The target is a glutaredoxin domain-containing protein from Actinomycetes, possibly a single domain of it.

Target sequence: MSSESATIDFYGASWCGDCRRAQALLEHYGVDFTYHDIDASDDDKNTAIELSGRPNIPVLRFPDGSVLTEPSNPLLNEKLTELGMI

Starting antibody Fv: VH: EVQLVQSGAEVKKPGASVKVSCKASGYTSTSYAIHWVRQAPGQGLEWIGGIVLGRSYTKYRQKFQGRVTMTADTSTSTVYMELSSLRSEDTAVYYCARLYDAFAVISPDDEPGVWGQGTLVTVSS VL: DVQVTQSPSSLSASVGDRVTITCRSSQSLDDPLGINILSWYLHKPGKAPQLLIYEASKRASGVPDRFSGSGSGTDFTLTISSLQPEDFATYYCMQNYGSYYTFGQGTKVEIK

This is the structural model for those sequences.
């Protein structure tokens, strides 16, 4: 059983401007993602830190297993294109 | 409707620390970011970092990493910026501010651009 | 780090002149959402900075019509269509890249 998701795992919080920006980009393209609210789950908060090595959000884990932390919209756009998700 | 009022001027010796306060009023939420920006004599504006009020979430410019600490007391709606190991180059007016952010929690009708009055910090022997 | 560089560093102009200040970003700010994260601030001695323009082209509340902003990609412009005596100040562009803020070095506008 693969631990990799077929969709993006998005770790964020509603008060986080960078999280809102990245989420808006994914929604703009209609890209599927699972939103993990780090305020609602200590497990999700700890997973996000484990994935990136730091407490900053958003943290995005992609289907290929790669992780971006606090990606800019240009970087996120490039990553989505590379994976054929847009 | 957000008003930012800062603590008074400080005179410090090199090697000391300074802690400047910024009391926010008019907030209906604790999820607002407050930023610190300084201007040294004859220089431009320099962003130091920011803190999300009501959270333990901070970002600092790398230049200040290790010397700056920002904290908040949500019960008094006050943010603090502490700068340590002061040098003469740290002489500046320090502002707290609500900087523009298109993705902030506050509604689009809440115009950004609220700044505190500034706090002069003088570092001299 | 994303850098922004202003041009010119200073200028002298007469009342009524059209003044143009440019801001260049080290990275493109093109965004599929069409949201530009570039702002312009005015700063007069002894006062706190004042927001003039946000999202590249939107005037903040109370800002006179003579101020306008434009641009996209890496190149942005603040224009004062007819300079007034009260417009002497230093002008700064600011951009917000991943919530990390960078100000330009400033443009000092002096009135003859």
């Amino acid at each position: 059983m693969s631990s990799e998701s077929a969709t993006i795992d998005f770790y964020g919080a509603s008060w986080c401007g960078d999280c809102r920006r990245a989420q808006a980009l994914l929604e703009h393209y209609g890209v599927d993602f699972t939103y993990h609210d780090i305020d609602a789950s200590d497990d999700d908060k700890n997973t996000a830190i484990e994935l990136s090595g730091r407490p900053n959000i958003p943290v995005l884990r992609f289907p290929d297993g790669s992780v971006l932390t606090e990606p800019s919209n240009p970087l996120l756009n490039e990553k989505l294109t590379e994976l054929g998700m847009i | 409707e957000v008003q930012l009022v800062q603590s008074g001027a400080e005179v410090k010796k090199p090697g000391a620390s300074v802690k400047v306060s910024c009391k926010a009023s008019g907030y209906t939420s604790t999820s607002y970011a407050i930023h610190w920006v300084r201007q040294a004599p004859g220089q431009g504006l320099e962003w130091i970092g920011g803190i999300v009020l009501g959270r333990s979430y901070t970002k600092y410019r790398q230049k200040f990493q290790g010397r700056v600490t920002m904290t908040a007391d949500t019960s008094t709606s006050t943010v603090y910026m502490e700068l340590s190991s002061l040098r003469s180059e740290d002489t500046a007016v320090y502002y707290c501010a609500r900087l523009y952010d298109a993705f902030a929690v506050i509604s689009p009708d809440d115009e950004p651009g609220v700044w505190g009055q500034g706090t002069l910090v003088t570092v001299s022997s | 780090d994303v850098q922004v560089t202003q041009s010119p560093s200073s200028l002298s102009a007469s009342v009524g002149d059209r003044v143009t200040i440019t801001c260049r970003s080290s990275q493109s700010l093109d965004d599929p959402l069409g949201i530009n994260i570039l702002s312009w601030y005015l700063h007069k001695p002894g006062k706190a900075p004042q927001l003039l323009i946000y999202e590249a082209s939107k005037r903040a509340s109370g800002v006179p019509d003579r101020f306008s902003g434009s641009g996209s990609g890496t190149d942005f412009t603040l224009t004062i269509s007819s300079l007034q005596p009260e417009d002497f100040a230093t002008y700064y562009c600011m951009q917000n890249y991943g919530s990390y803020y960078t100000f330009g070095q400033g443009t000092k506008v002096e009135i003859k």

The target site combines loop residues, including Trp15, Asn56, Ile57, Glu70 and Ser72, with helical surfaces from Gly17 to Tyr29 and Asn73 to Asn77. Binder residues are marked VH or VL and numbered sequentially along each chain; unmarked residues are the target's. All structures and binding effects here are computed, not measured.

## Variant 1

VH Tyr57 in CDR-H2 lies against Trp15, Asn56 and Ile57 and hydrogen-bonds to the Ile57 backbone. VL Ser99 in CDR-L3 hydrogen-bonds to Asp18. What follows from changing VH Tyr57 to Glu and VL Ser99 to Thr?

Result: Computed binding goes down sharply, and no reliable pose emerges. Losing the aromatic ring is a plausible cause, though either change could contribute.

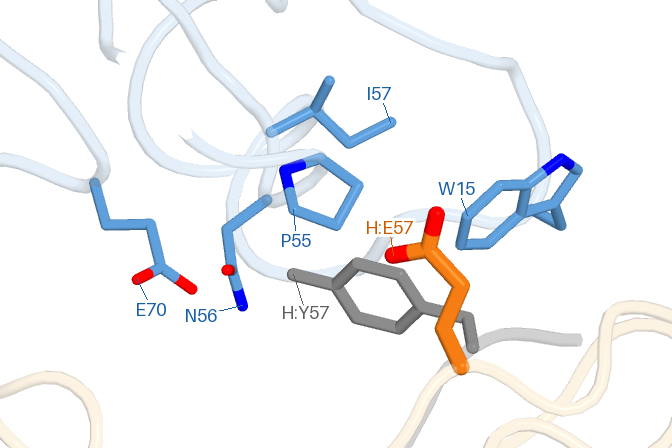
VH Tyr57 to Glu near Trp15, Asn56 and Ile57, with the old side chain gray, the new one orange and target residues blue. Throughout, dashed lines are the polar contacts of just the one model drawn; the text counts only contacts that most of the models share.

## Variant 2

What if the only change is VH Tyr57 to Asn, putting a small neutral amide beside Trp15, Asn56 and Ile57?

Result: This variant comes out far behind the start in the prediction, without a dependable pose. Asparagine is probably too short to replace tyrosine's packing and backbone hydrogen bond.

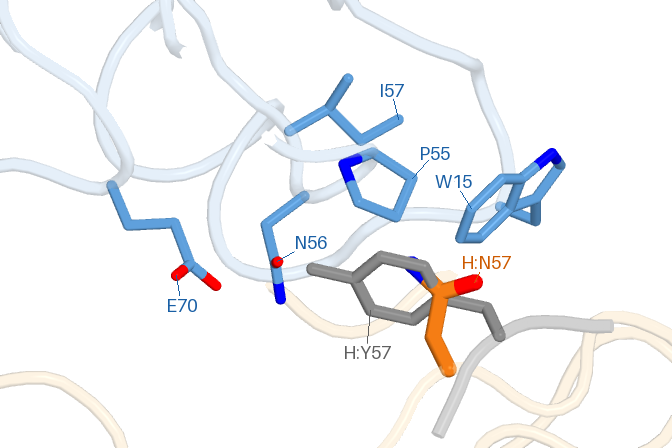
VH Tyr57 to Asn beside Trp15, Asn56 and Ile57.

## Variant 3

VH Arg55 in CDR-H2 rests on Trp15 and forms a salt bridge with Asp39. What does reversing the charge, VH Arg55 to Asp, do?

Result: Computed binding is about level, so the start remains the current lead. The aspartate still touches Trp15 but sits near the like-charged Asp39, and VH Val105 loses its Trp15 contact. The salt bridge appears dispensable, perhaps because water screens the charges.

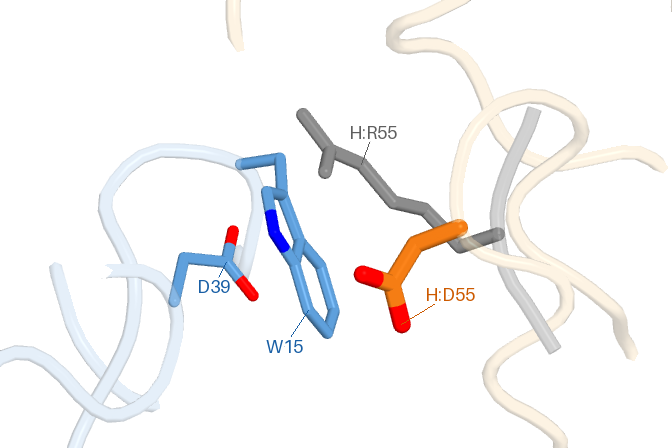
VH Arg55 to Asp with Trp15 and Asp39.

## Variant 4

VL Tyr97 in CDR-L3 touches Ser72 and hydrogen-bonds to it. How does VL Tyr97 to Leu fare?

Result: The change is predicted to improve binding, making this the current lead. Leucine gives up the hydrogen bond but meets both Ser72 and Pro74, while VH Phe103 stops packing against Arg20. A compact nonpolar side chain probably fits better beside the proline ring.

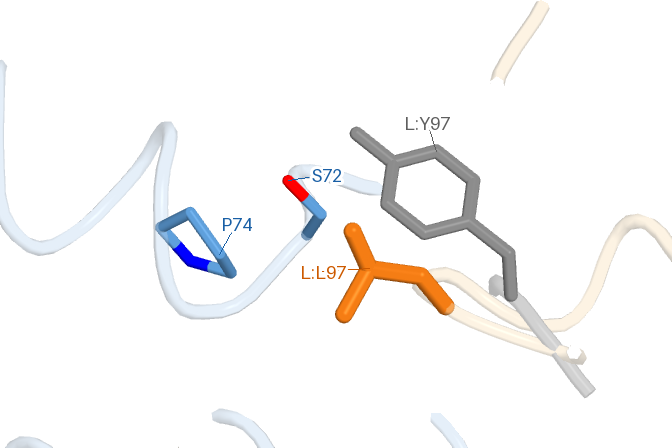
VL Tyr97 to Leu with Ser72 and Pro74.

## Variant 5

VL Leu97 covers Ser72 and Pro74, and VL Tyr100 in the same loop lies against Glu70 and hydrogen-bonds to it. What happens with VL Leu97 to Tyr and VL Tyr100 to Pro?

Result: The variant is inferior to the current lead by the score. The restored tyrosine touches Asn73 and Pro74, while the proline makes no stable target contact. VH Phe103 regains its Arg20 packing, but VL Asp31 loses its packing against Asn73 and VL Ser99 its bond to Asp18. Both changes may carry a cost.

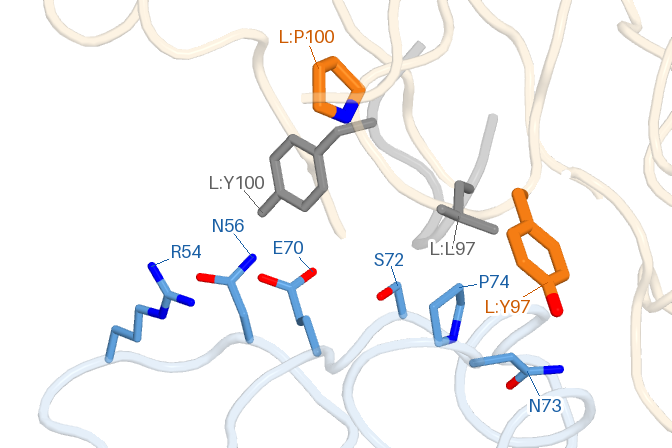
VL Leu97 to Tyr and VL Tyr100 to Pro near Glu70, Ser72, Asn73 and Pro74.

## Variant 6

VH Ala104 in CDR-H3 grazes Arg20, and VL Leu33 in CDR-L1 sits against Ala24 and His28. How does the site respond to VH Ala104 to Lys with VL Leu33 to Trp?

Result: The pair is expected to reduce affinity greatly, and the binder cannot be placed with confidence. Lysine may repel Arg20, or tryptophan may crowd the helix.

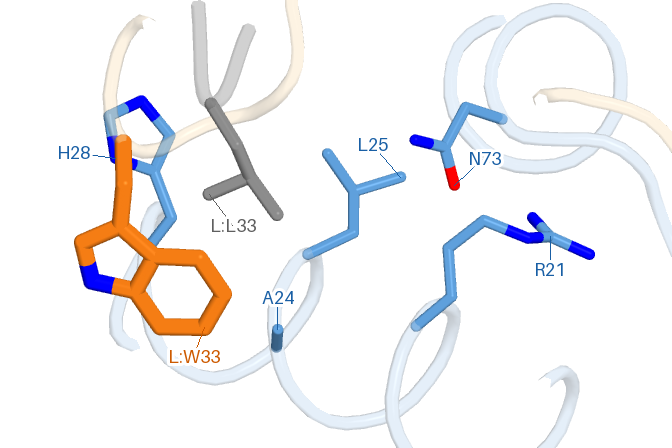
VL Leu33 to Trp near Ala24, Leu25 and His28.

## Variant 7

VH Arg55 contacts Trp15 and Asp39, while VL Leu97 contacts Ser72 and Pro74. What about VH Arg55 to Trp with VL Leu97 to Tyr?

Result: Computed binding goes down. Tryptophan touches Trp15 and Asp39 without a salt bridge, and tyrosine keeps only Pro74. Given variant 4, losing the leucine may be explanation enough.

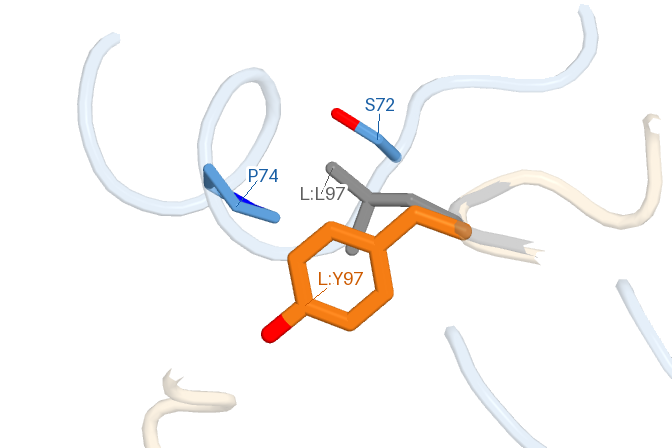
VL Leu97 to Tyr with Ser72 and Pro74.

## Variant 8

VL Ser99 hydrogen-bonds to Asp18. What is the effect of removing its side chain through VL Ser99 to Gly?

Result: The variant comes out ahead in the prediction and becomes the current lead. Glycine only brushes Asp18, so the contacts do not explain the gain. Its flexible backbone might let CDR-L3 settle more comfortably.

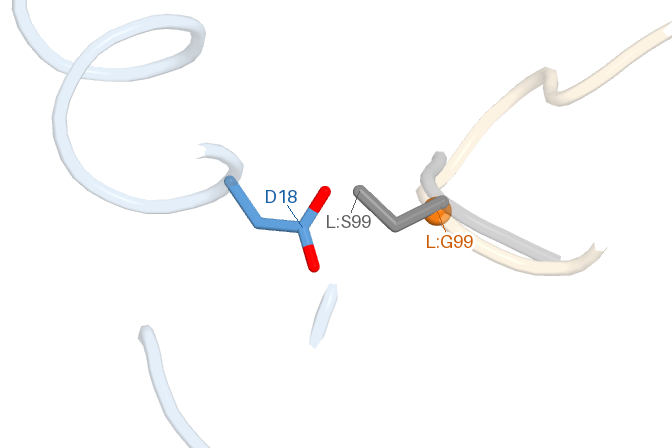
VL Ser99 to Gly beside Asp18.

## Variant 9

VH Tyr57 now hydrogen-bonds to Asn56 as well as the Ile57 backbone, and lies against both residues and Trp15. How does a nonpolar replacement, VH Tyr57 to Val, perform?

Result: It is predicted to impair binding severely. Valine retains only the Trp15 contact. With glutamate and asparagine also faring poorly, the position seems to need tyrosine's combination of reach, ring and hydroxyl.

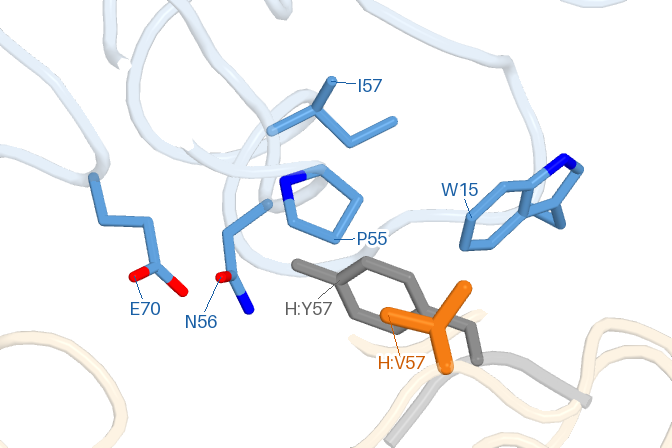
VH Tyr57 to Val near Trp15, Asn56 and Ile57.

## Variant 10

VL Asp31 in CDR-L1 nestles against Asn73 and hydrogen-bonds to it. What does VL Asp31 to Thr do?

Result: Computed binding goes down steeply. Threonine scarcely reaches Asn73, VL Pro32 loses that contact too, and VH Tyr57 and VH Thr58 lose their hydrogen bonds to Asn56. The aspartate's bond may help position both chains.

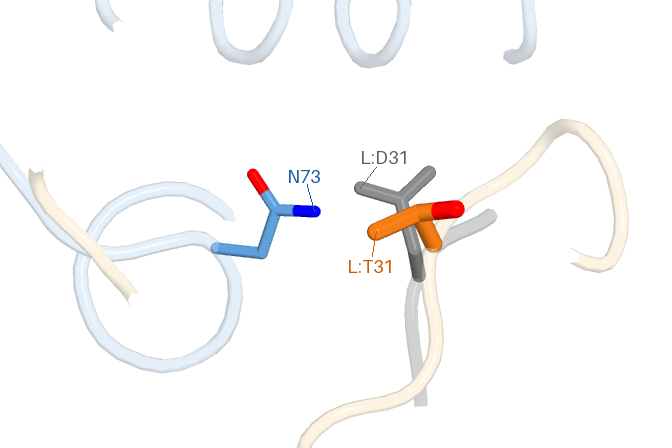
VL Asp31 to Thr beside Asn73, with the old binder superimposed on the new pose.

## Variant 11

VL Pro32 in CDR-L1 sits among Leu25, Asn73 and Asn77. Where does VL Pro32 to His leave the design?

Result: It is far inferior by the score, with no trustworthy pose. Proline's small rigid ring probably shapes the loop and fits a space that suits the larger, polar histidine poorly.

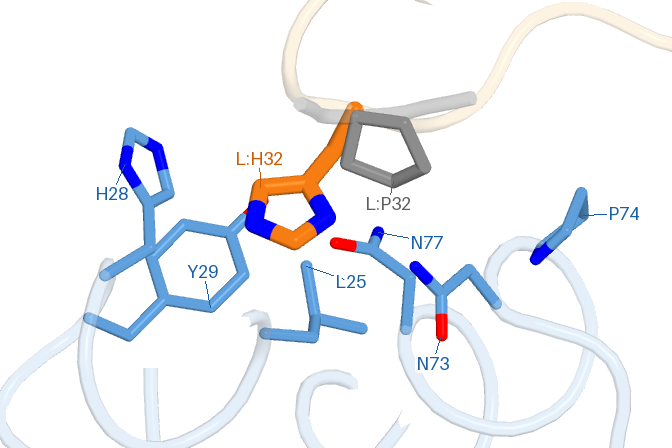
VL Pro32 to His near Leu25, Asn73 and Asn77, with the variant superimposed on the earlier design's pose.

## Variant 12

VL Gly98 in CDR-L3 makes only glancing contact with Asp18, Arg21, Glu70 and Ser72. What comes of VL Gly98 to His?

Result: Predicted binding is essentially unchanged, and the current lead stays. Histidine settles against Ser72, suggesting there is room for a side chain but little reward for that contact alone.

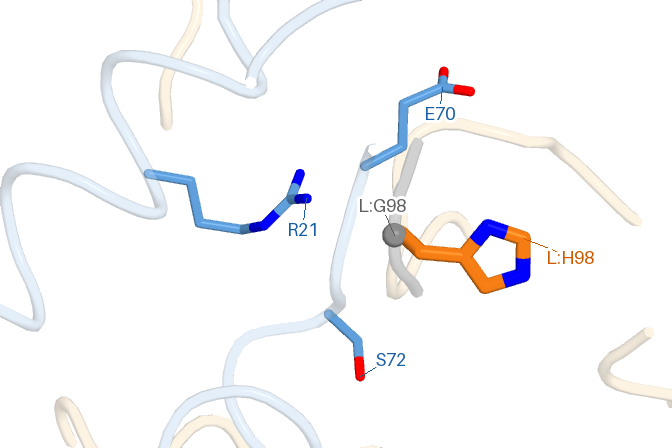
VL Gly98 to His with Arg21, Glu70 and Ser72.

## Variant 13

VH Ser31 in CDR-H1 just grazes Trp15, and VL Gly98 still skims Asp18, Arg21, Glu70 and Ser72. How do VH Ser31 to Asp and VL Gly98 to Asp fare together?

Result: They are expected to enhance affinity, and both join the current lead. VH Asp31 now rests against Trp15, and VL Asp98 against Ser72. Fuller coverage of Trp15 could help, as could attraction between VL Asp98 and nearby Arg21, but neither change is tested alone.

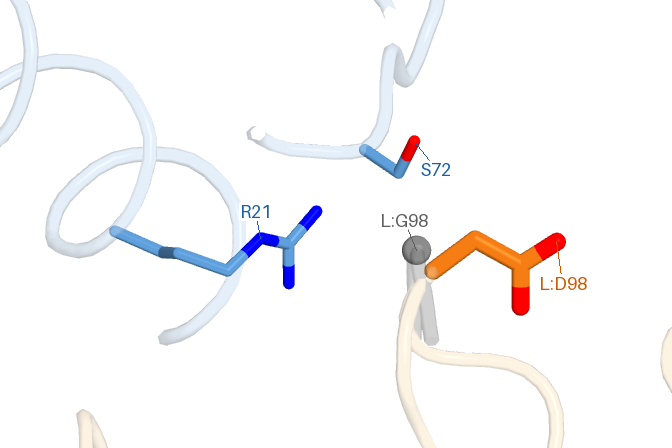
VL Gly98 to Asp with Arg21 and Ser72.

## Variant 14

VL Pro32 now touches Leu25, Asn73, Pro74 and Asn77, while VL Leu97 meets Ser72 and Pro74. What follows from VL Pro32 to Val with VL Leu97 to Tyr?

Result: The pair comes out behind in the prediction. Valine keeps only Leu25, tyrosine keeps only Pro74, and VL Asp98 loses Ser72. Looser packing across this patch is the likely cause, with each change's share unknown.

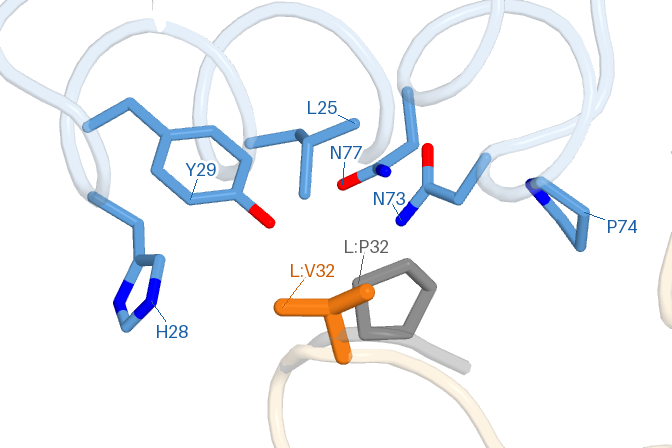
VL Pro32 to Val near Leu25, Asn73, Pro74 and Asn77.

## Variant 15

VH Asp31 lies against Trp15, and VL Leu33 against Ala24, Leu25 and His28. What happens with VH Asp31 to Lys and VL Leu33 to Asp?

Result: The changes are predicted to impair binding greatly, and the binder adopts a different pose. The VH Lys31 backbone hydrogen-bonds to His28, while VL Asp33 touches and hydrogen-bonds to Ser72. A charge probably suits leucine's largely nonpolar patch poorly, though the lysine may also contribute.

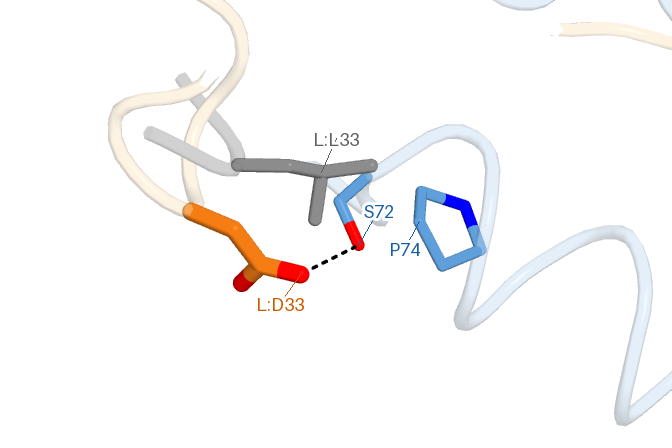
VL Leu33 to Asp near Ser72 and Pro74, with the old binder superimposed on the new pose.

## What the target wants

Variant 13 is the best overall, far ahead of the start in the prediction. It carries VH Ser31 to Asp, VL Tyr97 to Leu, VL Gly98 to Asp and VL Ser99 to Gly.

Final sequence: VH: EVQLVQSGAEVKKPGASVKVSCKASGYTSTDYAIHWVRQAPGQGLEWIGGIVLGRSYTKYRQKFQGRVTMTADTSTSTVYMELSSLRSEDTAVYYCARLYDAFAVISPDDEPGVWGQGTLVTVSS VL: DVQVTQSPSSLSASVGDRVTITCRSSQSLDDPLGINILSWYLHKPGKAPQLLIYEASKRASGVPDRFSGSGSGTDFTLTISSLQPEDFATYYCMQNLDGYYTFGQGTKVEIK

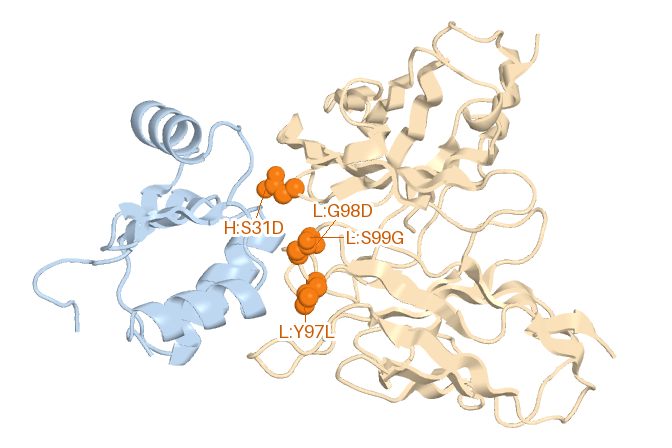
The final complex, with the target pale blue, the binder pale orange and side chains that differ from the start as orange spheres.

The predictions favor tyrosine at VH 57, spanning Trp15, Asn56 and Ile57, and aspartate at VL 31, hydrogen-bonded to Asn73. They also favor compact nonpolar residues against the helices: VL Pro32, VL Leu97 and, judging only from paired changes, VL Leu33. Glycine is preferred to serine at VL 99, and aspartates at VH 31 and VL 98 are supported as a pair. VH 55 tolerates either charge.

The confidently modelled final interface also has VH Lys59 forming salt bridges with Asp18 and Glu70, VH Phe103 against Gly17, Arg20 and Arg21, and VL Tyr100 bonded to Glu70, although no variant isolates their contributions.

The predictions argue against shorter side chains at VH 57, threonine at VL 31, histidine at VL 32, tyrosine at VL 97 and, more tentatively, bulk or negative charge at VL 33.